Researcher: How does a nanobody grip a helical surface where greasy side chains lie among charged ones? It has to cover the first kind without leaving the second stranded away from water. The target is a thioredoxin-like fold domain-containing protein from unclassified Gammaproteobacteria.

Target sequence: MHIRFVKKIKADGNPCRKCIEVEQRLKDAGLLSRIDQIVIADETDLQSEGMRLAREYKVETAPFFIVENDAGETMVYTIFLKFLKEVLQPELTQKHHVSS

Starting nanobody: EVQLQASGGGFVQPGGSLRLSCAASGYTDSDFPVGWFRQAPGKEREFVSAISDSRSGSTYYADSVKGRFTISRDNSKNTVYLQMNSLRAEDTATYYCAPVIITPRRIVPVTLDYWGQGTQVTVSS

Folding the sequences together gives this model.
């Protein structure tokens, strides 16, 4: 599973407030390591990777998460609580088989 | 996107009981972890209790409330309850509920800035 966290930098150069909040919640919970890539959507640069992803997936809000499973299926989450419940919560409760 | 409303506070004598309610609205799937927090005037907000979603059903309590408080969930009513027994003066605070992230090491509120009005609990003789 591959998780991208797309954050926005607004046209005035400031990060979006919701992006700061979500990142801080992930950090406080010790979950930033579950994010494989942080991608920047820079509103002053429409060719930035995050702006291209926002157009590709028709996302008008920030932040959002792009989750690709091992079968190559992609899910886009614009609601943090839903992302937590569907993506991170199952992994947190899952037993791992550890080879010795 | 989800709105949680705390209610059920009041005035009670030491040793008394109250039951707080945390009702979800605005977002139809209310089966997510919920925590109770409290803040007394001049103090920082502190964790009180949490309950996981229905897959686990696990409950968590701050040491100061263990054995006196019980958290429960009724998903048919989209509501989480905090039963508070053997109340003490130091339990006096505004009580808030919020969605939480529960990990093996910590319980973290999802809410950063807006906690709502909360519900006042006052324990005095």

Modeller: Every structure and binding verdict here is computed, with none measured. Numbering is sequential along each chain rather than by an antibody scheme. In the starting model, the binder's F32, P99, I101 and V110 cover a hydrophobic patch formed by the target's F80, L81 and L84, while D29, D31 and R55 meet the target's K85. Each candidate is compared with the incumbent, the best design so far.

Researcher: Is predicted binding tighter or looser after D113I, in CDR3?

Modeller: Neither, really. The binder's D113 forms a salt bridge with the target's R17 but also sits near the like-charged E21. Isoleucine only grazes them, and the binder's P104 picks up the target's H96. Losing an attraction and a repulsion together may roughly cancel. The incumbent stays.

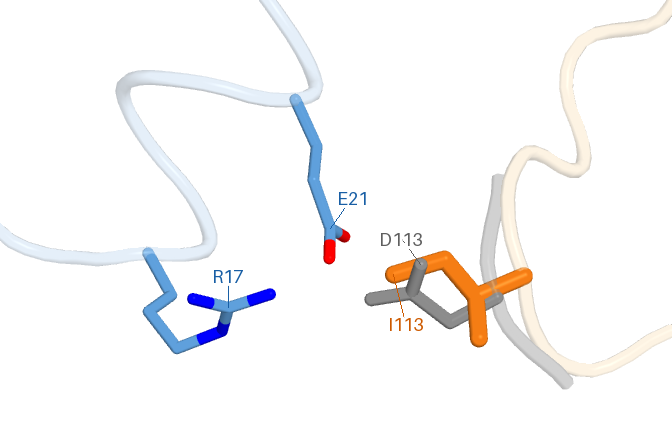
D113I beside the target's R17 and E21, with the old side chain gray, the new one orange and target residues blue. Only one of the repeated predictions is pictured each time, with dashes for its possible hydrogen bonds; some don't hold up in repeat predictions, and the text doesn't count them.

Researcher: D31M in CDR1 with R106W in CDR3: keep or toss?

Modeller: Toss; predicted binding worsens. The backbone of the binder's D31 hydrogen-bonds to the target's K85, while R106 bonds to the backbone of the target's D28 and rests on A29. With both turned hydrophobic, the binder has no reliable placement, and the blame cannot be divided between the edits.

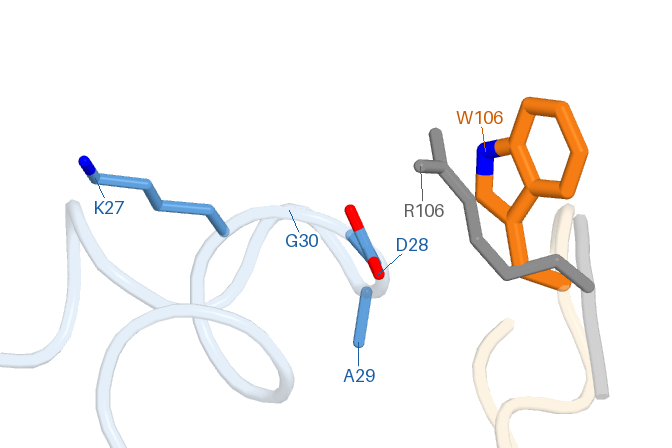
R106W with the target's K27, D28, A29 and G30.

Researcher: Explain what R55K, in CDR2, does to binding.

Modeller: It leaves predicted binding about unchanged. Arginine donates a hydrogen bond to the backbone of the target's K85. Lysine keeps the charge but finds no lasting partner, while the binder's D29 packs against K85. The arginine's bond seems dispensable in this pose, and the incumbent stands.

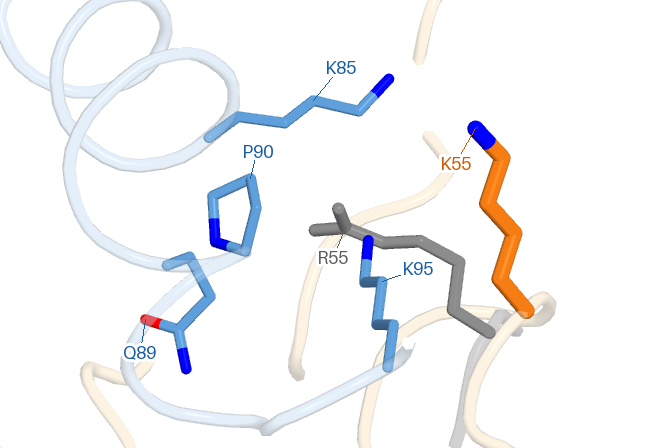
R55K with the target's K85, Q89, P90 and K95.

Researcher: With D29W in CDR1, would binding suffer?

Modeller: No, it is predicted to hold steady. The salt bridge to the target's K85 goes, as does the bond from the binder's D31. In exchange, tryptophan lies on the target's L81, the binder's Y27 and F32 reach K85, and F32 also meets L84. Packing appears to offset the polar losses, so we retain aspartate.

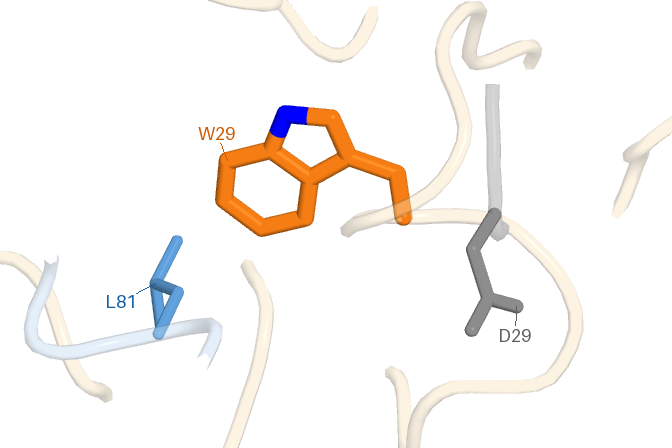
D29W near the target's L81, with the old binder laid onto the new pose.

Researcher: Would I101L, in CDR3, be worth keeping?

Modeller: No, predicted binding declines. The binder's I101 nestles among the target's R25, A29 and L84, and with leucine the pose becomes uncertain. The two are equally large and similarly greasy, so isoleucine's branch close to the backbone probably matters to the fit.

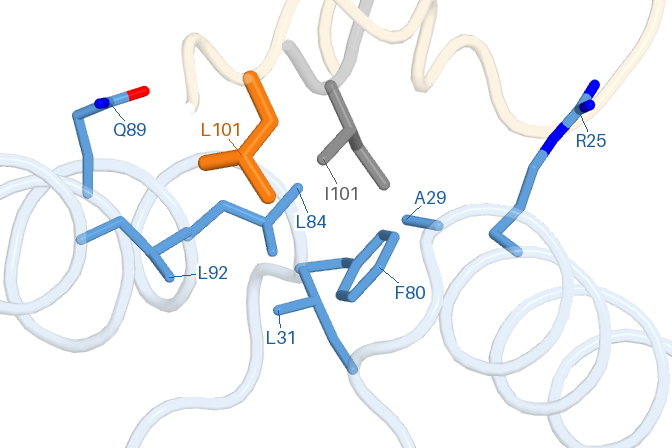
I101L amid the target's R25, A29, L31, F80, L84, Q89 and L92.

Researcher: Tighter or looser with R55S?

Modeller: Neither, by prediction. Serine gives up the bond to the target's K85 backbone and makes no persistent contact, while the binder's P33 meets the target's Q89. As with lysine, this pose manages without arginine, but nothing displaces the incumbent.

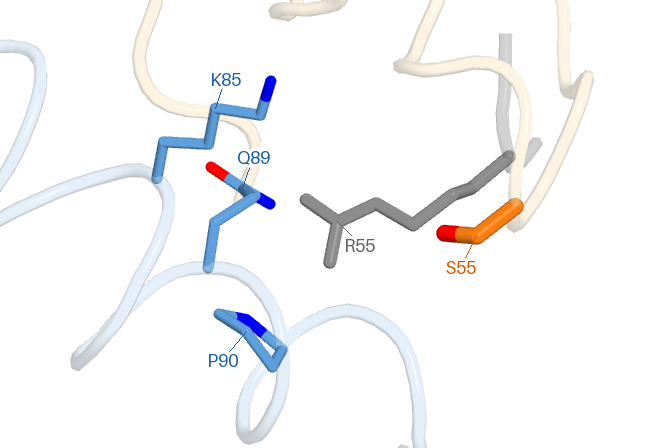
R55S with the target's K85, Q89 and P90.

Researcher: Keep or toss V108P, in CDR3?

Modeller: Toss; modelled binding worsens. Valine lies against the target's D28 and A29, and the proline variant has no dependable pose. Proline restricts the backbone, and here it directly precedes the binder's P109, whose backbone bonds to the target's R25. It may distort that stretch.

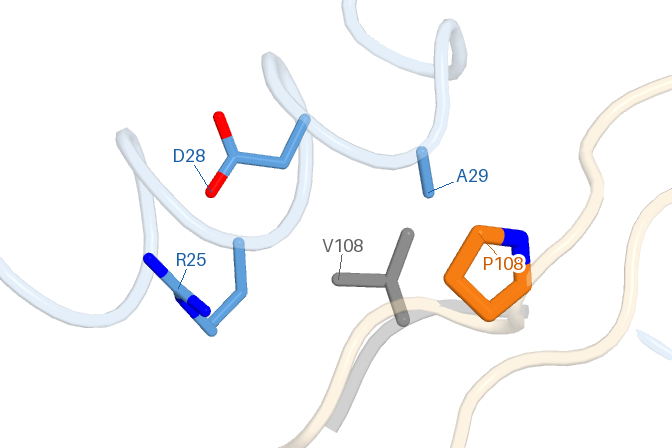
V108P by the target's R25, D28 and A29, with the variant laid onto the earlier design's pose.

Researcher: What does L112K, in CDR3, do to binding?

Modeller: It greatly enhances predicted binding, and this candidate becomes the incumbent. Leucine presses a greasy side chain against the target's acidic E21. Lysine plausibly suits that neighbour better, yet it hardly touches E21 and makes no salt bridge.

The new contacts are elsewhere. The binder's S52 hydrogen-bonds to the target's E91, I102 pairs backbone to backbone with E91, and I101 packs on P90. The target's C-terminal loop is drawn further into the interface, though the contacts don't show how the edit causes that.

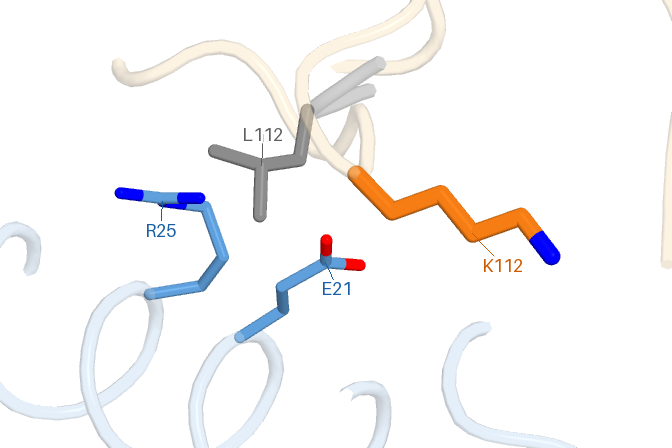
L112K with the target's E21 and R25.

Researcher: Would binding suffer from K112G?

Modeller: Yes, heavily, in the prediction. Glycine only brushes the target's E21 and R25. The new contacts with P90 and E91 disappear, although the backbone of the binder's I102 finds the target's Q89. So removing leucine seems insufficient: a polar side chain may help here, or glycine may leave CDR3 too flexible.

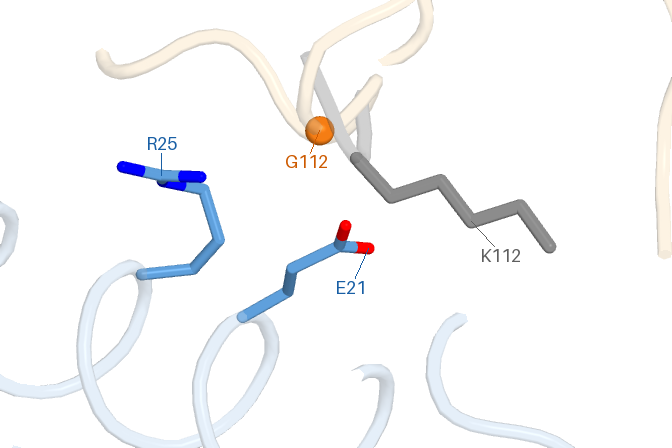
K112G with the target's E21 and R25.

Researcher: Are I102S and R106K, both in CDR3, worth adopting together?

Modeller: Yes, predicted binding improves, and both enter the incumbent. Isoleucine at 102 packs and pairs with the target's E91, whereas serine lies against L92 and hydrogen-bonds to the backbone of T93. Lysine at 106 gives up arginine's hold on the target's D28 and A29 without a stable replacement.

The pose shifts too. The binder's P33 and S52 close on the target's L92, and R55 bonds to the Q89 backbone. The S52 bond to E91 is lost, along with a salt bridge from the binder's D31 to K85 and V108's packing on D28. Enclosing L92 looks useful, but neither edit can claim sole credit.

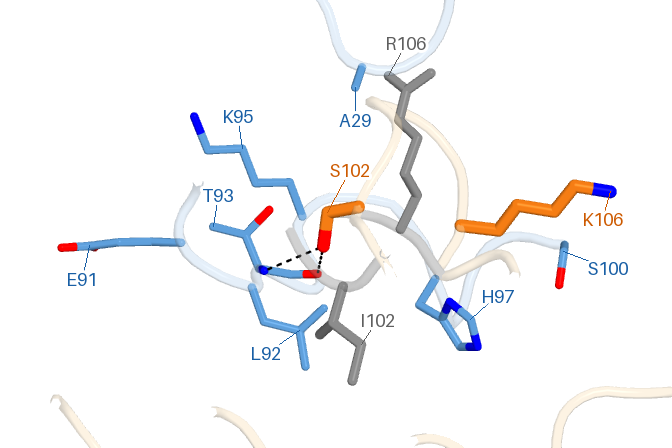
I102S and R106K with the target's A29, E91, L92, T93, K95, H97 and S100.

Researcher: Does S102A make it tighter or looser?

Modeller: Much looser, as modelled. Serine touches the target's L92 and bonds to the T93 backbone, and with alanine no convincing pose emerges. Only the hydroxyl is removed, which suggests that this arrangement relies on its hydrogen bond.

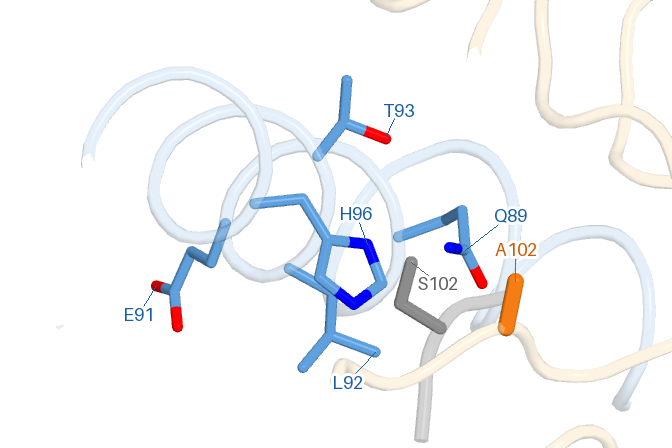
S102A with the target's Q89, E91, L92, T93 and H96.

Researcher: And K112S, keep or toss?

Modeller: Keep; predicted binding improves, giving a new incumbent. In the shifted pose, the lysine's backbone bonds to the target's E21. Serine preserves that and adds a side-chain hydrogen bond to E21, while the binder's T111 settles on the target's K18. Positive charge is apparently unnecessary here, and a short donor that reaches the glutamate seems to serve better.

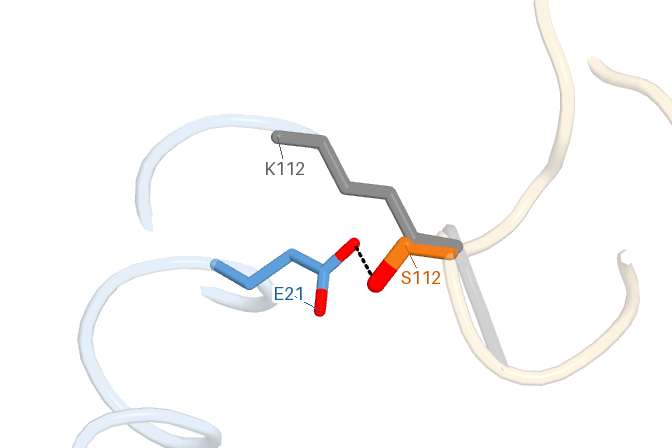
K112S beside the target's E21.

Researcher: Explain the effect of V108Y.

Modeller: It impairs predicted binding. Valine now rests on the target's R25. Tyrosine holds no consistent contact, and the binder's S102 stops packing on the target's T93. Given the proline result as well, this position seems to suit a compact side chain on an ordinary backbone.

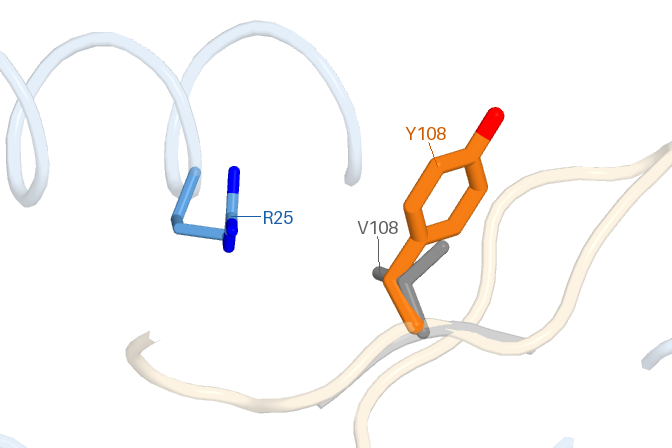
V108Y beside the target's R25.

Researcher: Would P33L, in CDR1, hurt binding?

Modeller: Yes, predicted binding suffers badly. Proline packs on the target's L92, and the leucine variant cannot be placed with confidence. Leucine may crowd L92, or CDR1 may need proline's rigidity.

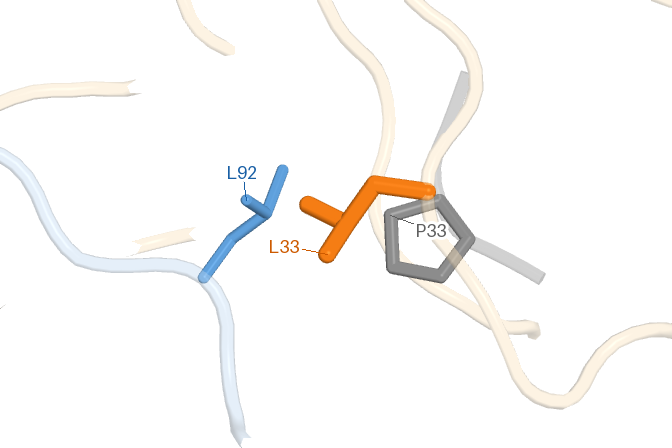
P33L near the target's L92, with the variant laid onto the earlier design's pose.

Researcher: Would D31L be worth keeping?

Modeller: No, predicted binding falls sharply. The backbone bond to the target's K85 is lost, and leucine finds no regular partner. The binder's F32 gains the target's L84 and P90, but S102 loses its packing on T93, and T111 on K18. Since the lost bond uses the backbone, aspartate may work indirectly, by shaping CDR1 or attracting the lysine.

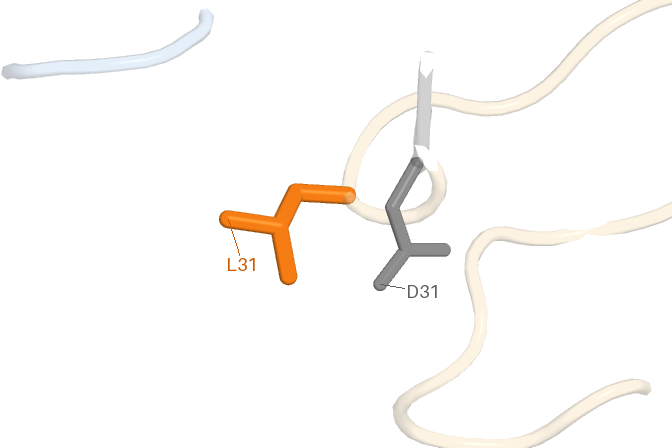
D31L, with the old binder laid onto the new pose and no target residue close enough to draw.

Researcher: Tighter or looser after R55T?

Modeller: Looser, the prediction says. The binder's R55 now packs on the target's Q89 and bonds to the backbones of Q89 and P90. Threonine sustains none of that, presumably for lack of reach, and S102's packing on T93 goes too. Lysine and serine are tolerated in the starting pose, so arginine's value probably depends on this newer arrangement.

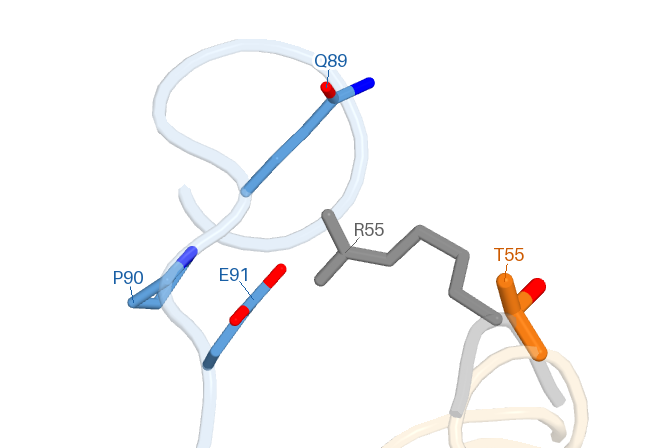
R55T with the target's Q89, P90 and E91.

Researcher: I107V, in CDR3: keep or toss?

Modeller: Toss; expected binding worsens. Isoleucine covers the target's L92 and Q94. Valine, one carbon smaller, just skims L92, and the binder's S102 again loses its packing on T93. That carbon seems to help complete the enclosure around L92.

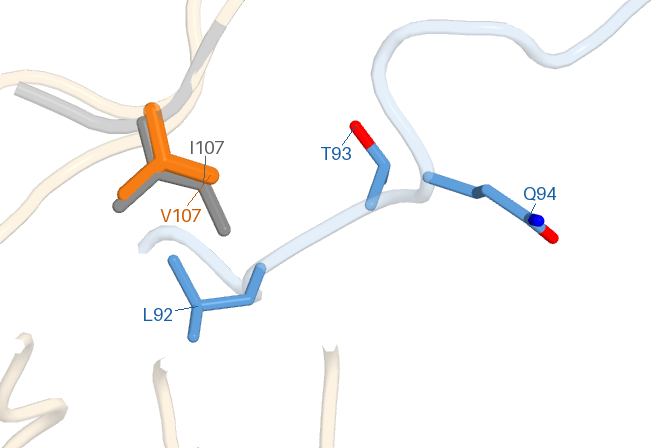
I107V with the target's L92, T93 and Q94.

Researcher: What does D31E do?

Modeller: It severely impairs predicted binding. Glutamate scarcely reaches the target's K85, and the backbone bond is gone. The binder's F32 gains L84, while the S102 and T111 packing is lost, as with leucine. The charge is unchanged, so aspartate's shorter geometry probably matters.

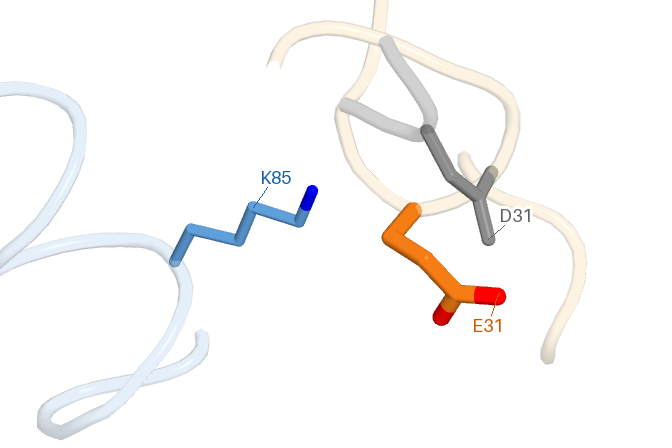
D31E beside the target's K85.

Researcher: Would binding suffer with D31Y?

Modeller: Yes, by a large predicted margin. Tyrosine makes only glancing contact with the target's K85, in place of the backbone bond. F32 again gains L84, but the binder's D29, R55 and T111 lose their packing on the target's K85, Q89 and K18, respectively. Aliphatic, acidic and aromatic replacements all disturb distant contacts, suggesting that aspartate helps seat the whole binder.

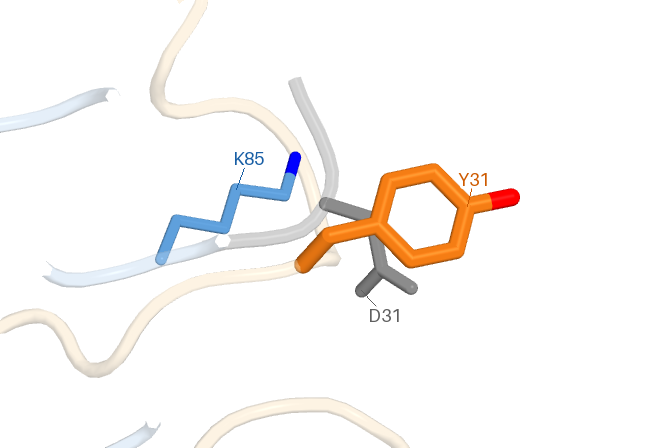
D31Y beside the target's K85.

Researcher: Which design comes out best overall?

Modeller: The one carrying I102S, R106K and L112S, the last reached by way of lysine. It is predicted to bind far better than the start, with a confidently modelled interface.

Final sequence: EVQLQASGGGFVQPGGSLRLSCAASGYTDSDFPVGWFRQAPGKEREFVSAISDSRSGSTYYADSVKGRFTISRDNSKNTVYLQMNSLRAEDTATYYCAPVISTPRKIVPVTSDYWGQGTQVTVSS

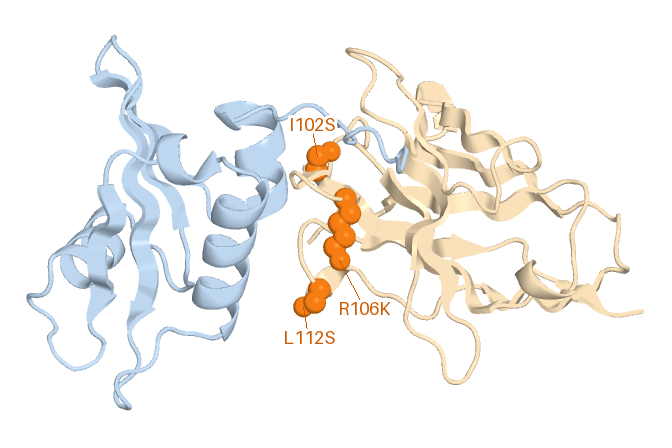
The whole final complex, with the target pale blue, the binder pale orange and side chains that differ from the start as orange spheres.

Researcher: So what does this target want from a binder?

Modeller: The predictions favor covering two hydrophobic areas. The target's F80, L81 and L84 take the binder's F32, P99, V110 and I101, where isoleucine is preferred to leucine. The target's loop residue L92 is surrounded by binder residues including P33, S52, Y60, V100 and I107, with proline preferred at 33 and isoleucine's full length at 107.

Around these, they favor polar groups of the right reach: serine at 102 for the target's T93 backbone, serine at 112 for E21, arginine at 55 for the Q89 and P90 backbones, and aspartate at 31 beside K85. A compact valine suits 108, against the target's R25. Positions 29 and 113 each tolerate a hydrophobic swap, though only the starting pose is tested, and lysine at 106 is never assessed alone.

They argue against leucine or glycine at 112, proline or tyrosine at 108, removing the hydroxyl at 102, and larger residues at 31. Even conservative swaps deserve caution, because shape and length appear to matter here as much as chemical class.